# A nanobody against a Eubacteriales transglycosylase

Target, a transglycosylase from Eubacteriales (possibly a single domain): MEKKFNEEVYRNGSEVVCDACGSVIKHINVKARIIARQAEGFNVTEQYFACQECGKKYTVMIVDHEMQFLIQKRQQVERQIKLHRQIRSRAQTIQRLVTKIEKIKKQQEERMIMLKEQYKEEIES

Starting nanobody: EVQLVESGGGLVQAGGSLRLSCVASGITVSGNAFAWYRQPPGNERDWVATIDDRGPDYADSVKGRFTVSRDNAKNTLYLQMNSLEPEDTATYYCWDFLNQIWGQGTLVTVSS

The site spans target strands (Val30, Lys31, Ala32, Ile34, Thr45, Gln47, Tyr48, Val63), loop residues (Arg37, Glu40, Gly41, Asn43) and a helical patch (Gln68, Ile71, Gln72). Residues are numbered sequentially along each chain, without an antibody numbering scheme. All structures and binding changes here are computational predictions, not observations.

At the start, the nanobody's CDR1 hydrogen-bonds to the backbone of target Ala32, and CDR2 lies against Ile34. CDR3 reaches from the strands to the helix. Each variant is made from, and compared with, the best design so far.

## The CDR2 turn and the CDR1 edge

Gly55Asn/Pro56Ile, in CDR2, weakens predicted binding. Neither position holds a lasting contact with the target, before or after, yet the nanobody shifts and its Phe97 leaves target Asn43. Glycine and proline strongly influence backbone shape, so an altered turn may be responsible.

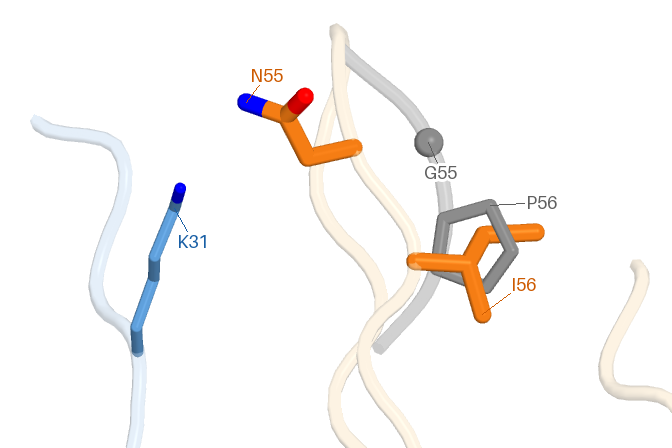
Gly55Asn/Pro56Ile and target Lys31, with the old binder overlaid on the new pose; old side chains are gray, new ones orange and target residues blue. Throughout, dashed lines are the polar contacts of just the one model drawn; the description keeps to bonds found in a majority of the models.

With Gly31Leu in CDR1, predicted binding is much weaker. The glycine only grazes target Lys31, Ala32 and Tyr48, and with leucine the complex cannot be placed reliably. A bulky side chain may not fit so close to the target strand.

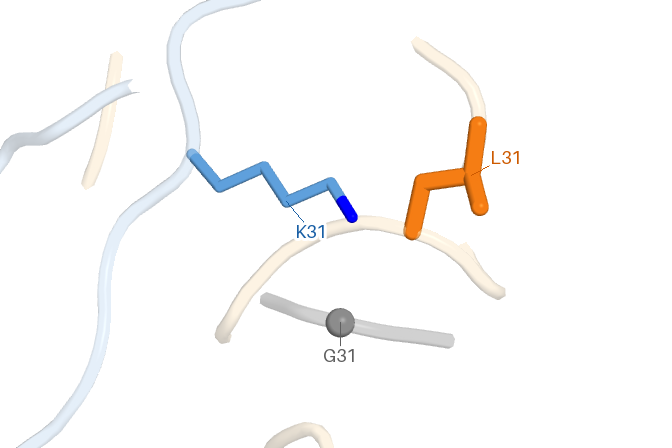
Gly31Leu with target Lys31.

## CDR3 across the strands and helix, with the CDR2 flank

Phe97Tyr/Gln100Leu scores above the starting design and becomes the best design so far. Tyr97 keeps the ring's packing against target Asn43 and Thr45 and adds a hydrogen bond to Asn43, while the nanobody's Thr50 stops packing there. Leu100 meets target Gln68 and Ile71 as glutamine does, but offers the isoleucine a nonpolar partner. Either substitution could supply the gain.

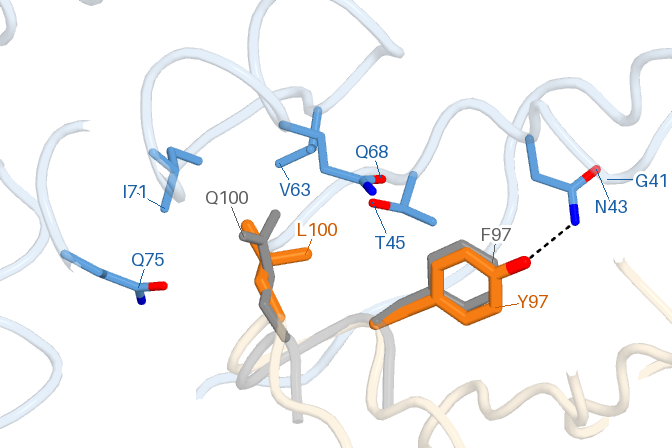
Phe97Tyr/Gln100Leu with target Asn43, Thr45, Gln68 and Ile71.

The predicted effect of Trp95Thr/Leu100Val is strongly negative. Both original side chains rest on target Gln68, and Leu100 also on Ile71; the variant has no dependable binding arrangement. The smaller, β-branched replacements may fall short of the helix, though their separate effects are unknown.

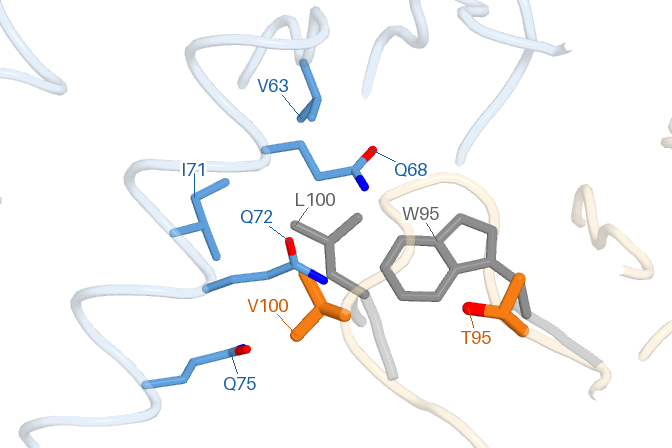
Trp95Thr/Leu100Val, overlaid on the earlier pose, with target Gln68, Ile71 and Gln72.

Leu98Lys greatly reduces predicted binding. Leu98 nestles among target Val30, Lys31, Ala32 and Gln47, and its backbone hydrogen-bonds to Gln47. With lysine, the docking becomes uncertain. The likely difficulty is a long, charged chain in a largely nonpolar niche that leucine fits well.

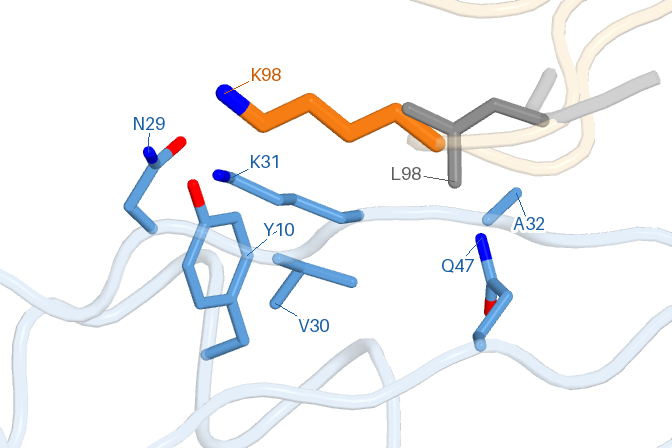
Leu98Lys with target Val30, Lys31, Ala32 and Gln47.

Predicted binding is essentially unchanged by Asp52Ser/Gly55Ser, which is not kept. Position 52 only brushes target Ile34 with either side chain, and position 55 stays clear of the target. The nanobody's Arg54 no longer sits near the like charge of target Arg33, but this brings no net benefit.

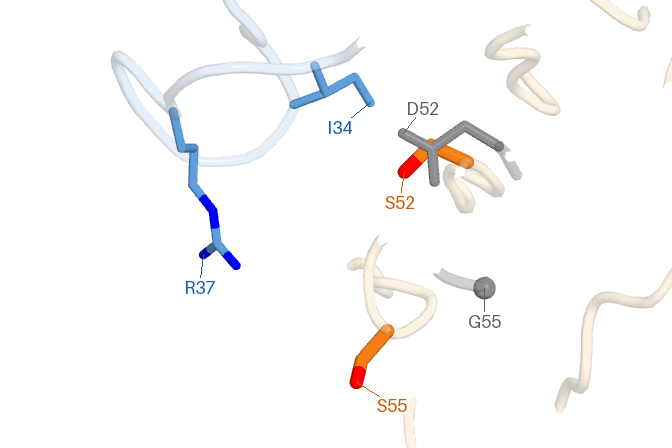
Asp52Ser/Gly55Ser with target Ile34 and Arg37.

Arg54Ala/Leu98Asn scores far below the best design so far. Alanine removes the positive charge near target Arg33, while asparagine puts a polar amide in leucine's place beside Val30 and Ala32. No reliable complex emerges. Given the lysine result, position 98 is the likelier cause, although the pair cannot prove it.

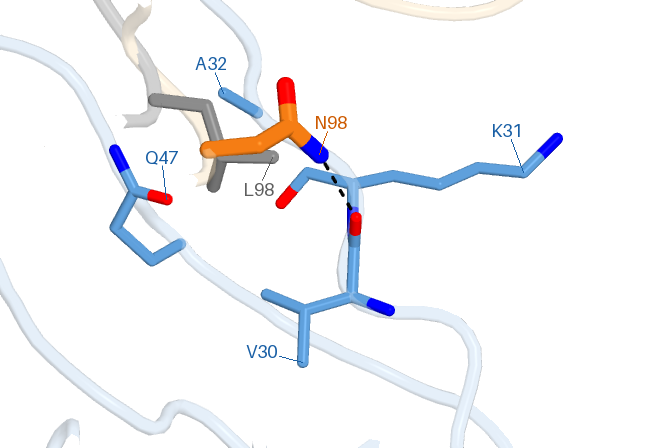
Leu98Asn with target Val30, Lys31, Ala32 and Gln47.

For Gly55Glu/Leu98Val, predicted binding is much weaker and the nanobody's placement is unresolved. Gly55 has no regular target partner to lose, whereas Leu98 has several. Valine is nonpolar but shorter and branched nearer the backbone, so shape may matter here as well as polarity. The added glutamate could also contribute.

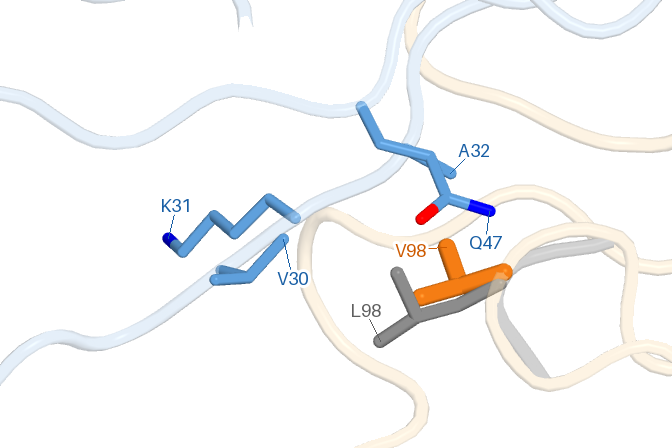
Leu98Val, overlaid on the earlier pose, with target Val30, Lys31, Ala32 and Gln47.

Gly55Arg/Leu100Phe improves predicted binding, and both substitutions are carried forward. Phe100 retains target Gln68 and Ile71 and extends to Val63, bridging helix and strand. Arg55, like the glycine, makes no persistent contact. Elsewhere, the nanobody's Arg54 leaves target Arg33 and hydrogen-bonds to the Ile34 backbone, and its Asp60 gains a backbone hydrogen bond with target Glu40 despite their like charges. The broader nonpolar packing is a plausible source of the gain, but is not tested alone.

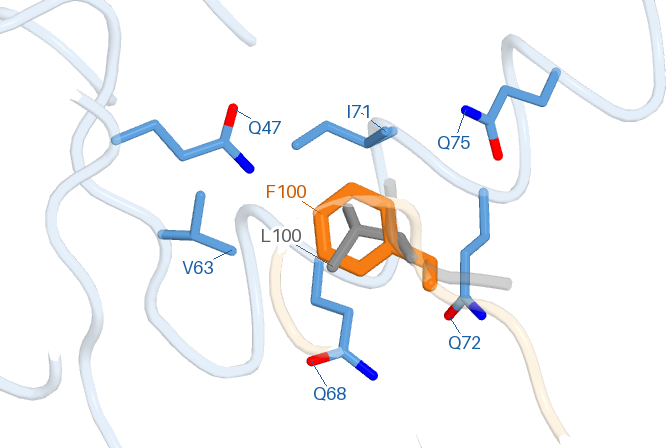
Leu100Phe with target Val63, Gln68, Ile71 and Gln72.

## CDR2 at target Arg37 and CDR3 at the helix

Arg54Ile has a positive predicted effect and joins the best design so far. The arginine's hydrogen bond to the target Ile34 backbone disappears, and isoleucine makes only glancing contact with Arg37. The neighbours change more: the nanobody's Asp52 trades its own bond to Ile34 for a salt bridge with Arg37, and Arg55 forms a backbone hydrogen bond with that same residue, although this brings two positive charges close. Nanobody Thr50 releases target Ile34 and Asn43. The benefit seems indirect, with CDR2 settling around Arg37.

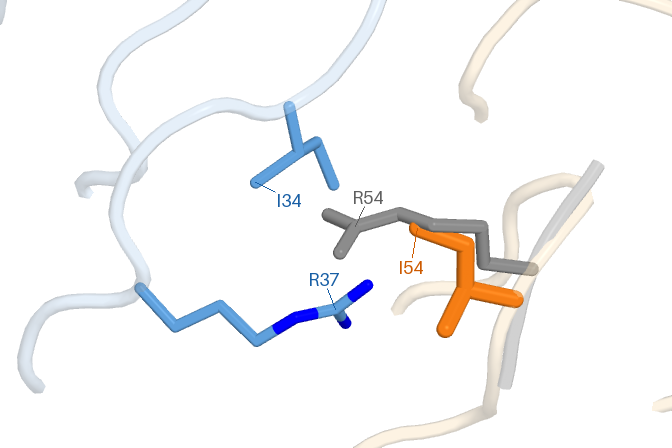
Arg54Ile with target Ile34 and Arg37.

Asp57Glu/Phe100Asn sharply reduces predicted binding. Glu57 preserves the aspartate's salt bridge with target Arg37. By contrast, where Phe100 now covers target Val63, Gln68, Ile71 and Gln72, the small, polar Asn100 reaches only Ile71. The nanobody's Asp52 and Arg55 also lose their bonds to Arg37, and the return of Thr50 to target Ile34 and Asn43 does not compensate. Lost ring packing is a reasonable suspect, but the longer acid may also disturb CDR2.

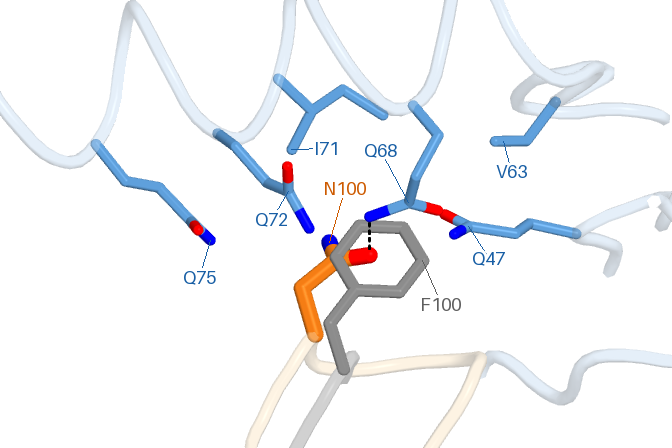
Phe100Asn with target Val63, Gln68, Ile71 and Gln72.

Predicted binding is also much weaker with Gly31Ser/Phe100Tyr. Ser31 rests against target Lys31, which glycine only skims. Tyr100 gains a hydrogen bond to target Gln47 and keeps Val63 and Ile71, but gives up Gln68 and Gln72. Again, the nanobody's Asp52 and Arg55 lose their bonds to Arg37. The hydroxyl may draw the ring away from the helix, or serine may crowd the strand; in either case, a new hydrogen bond does not guarantee a gain.

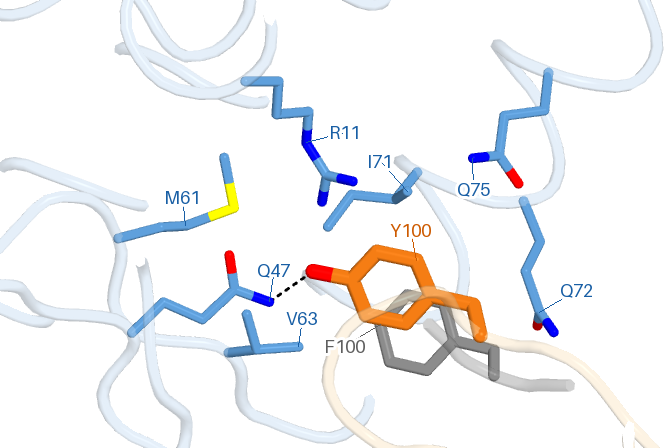
Phe100Tyr with target Gln47, Val63, Ile71 and Gln72.

Arg55Gln/Phe100His falls far below the best design so far. Gln55 loses the arginine's packing and backbone hydrogen bond with target Arg37. His100, a smaller and more polar ring, touches only target Ile71. The nanobody also loses the Asp52 salt bridge and a hydrogen bond from Tyr97 to the target Gly41 backbone. Both substitutions shed contacts, so both may share the cost.

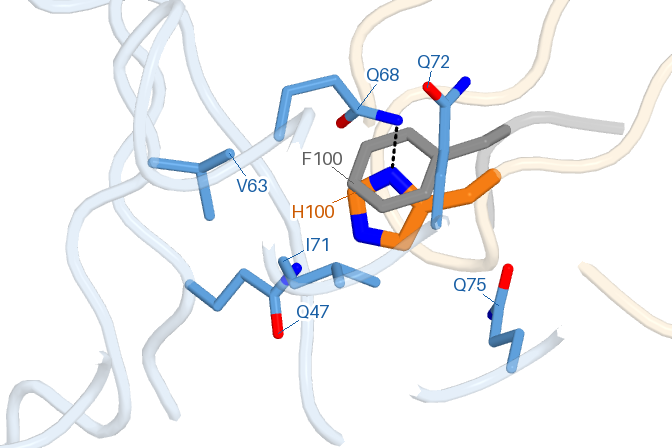
Phe100His with target Val63, Gln68, Ile71 and Gln72.

Asp57Glu/Leu98Phe has a large negative predicted effect. It lengthens the acid paired with target Arg37 and puts a ring in the niche beside Val30 and Ala32, and the model finds no convincing way to seat the nanobody. Phenylalanine may be too bulky there. However, both variants containing Glu57 fare poorly, so that substitution cannot be cleared.

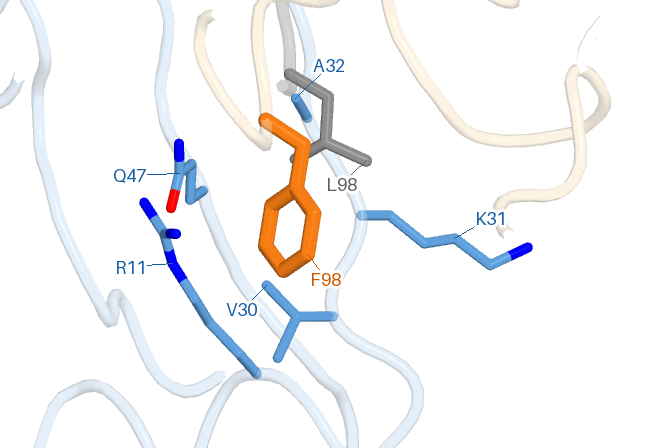
Leu98Phe with target Val30, Lys31, Ala32 and Gln47.

Restoring the original residue with Arg55Gly reduces predicted binding. Glycine keeps the backbone hydrogen bond to target Arg37 and removes the nearby like charge, but loses the packing against that residue. This single substitution suggests that, with CDR2 arranged this way, the arginine's contact is worth more than its charge costs.

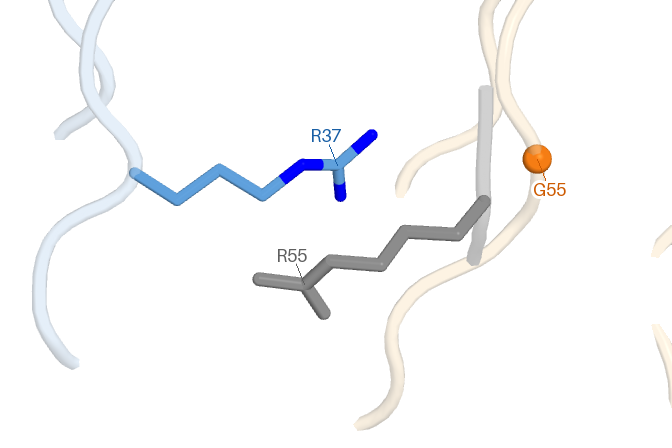
Arg55Gly with target Arg37.

## CDR1 along the target strand

With Ser30Arg/Asn32Gln, predicted binding is greatly reduced. Arg30 loses the serine's light touch on target Lys31, while Gln32 keeps the asparagine's packing on Lys31 and hydrogen bond to the Ala32 backbone. The nanobody shifts, gaining some packing elsewhere but breaking the bonds of its Asp52 and Arg55 to target Arg37. Preserving a local bond with a longer side chain may displace the rest of the interface, though Arg30 could equally be responsible.

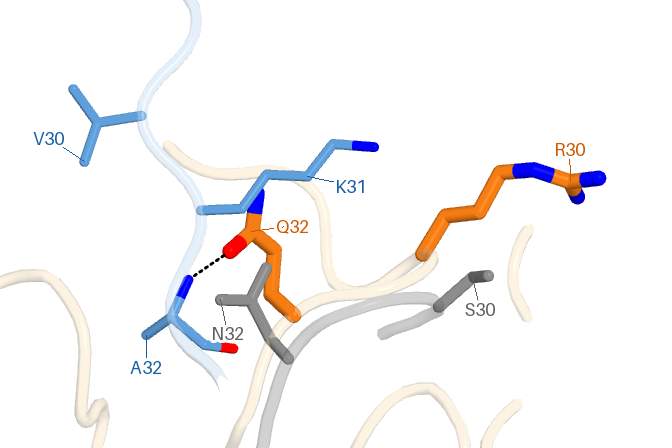
Ser30Arg/Asn32Gln with target Val30, Lys31 and Ala32.

## The whole interface

The best design overall carries Arg54Ile/Gly55Arg/Phe97Tyr/Gln100Phe. Its predicted binding is far stronger than that of the starting nanobody, and its interface is modelled with confidence.

Final nanobody: EVQLVESGGGLVQAGGSLRLSCVASGITVSGNAFAWYRQPPGNERDWVATIDDIRPDYADSVKGRFTVSRDNAKNTLYLQMNSLEPEDTATYYCWDYLNFIWGQGTLVTVSS

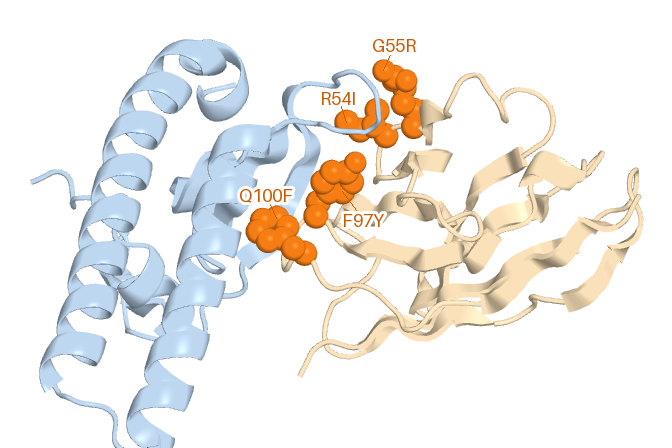
The final complex, with the target pale blue, the binder pale orange and side chains that differ from the start as orange spheres.

The predictions favor a CDR3 that spans the target's strands and helix. Leucine suits position 98, beside target Val30 and Ala32; every variant with a charged, polar, smaller or larger replacement scores far lower. Position 100 appears to want phenylalanine, covering target Val63, Gln68, Ile71 and Gln72, with Trp95 alongside on Gln68. Tyrosine at 97 combines ring packing on target Asn43 and Thr45 with hydrogen bonds to Asn43 and Gly41.

In CDR2, the favored arrangement surrounds target Arg37 with Asp52 and Asp57 as salt-bridge partners and Arg55 as a packing partner, with isoleucine in place of arginine at 54. Framework Trp47 rests on target Glu40 and Gly41. In CDR1, the predictions favor keeping glycine at 31, with Asn32 and Ala33 bonded to the backbone of target Ala32.

The changes to avoid are replacing Leu98, adding bulk to CDR1, and putting small or polar side chains at 100, although much of this evidence comes from paired substitutions.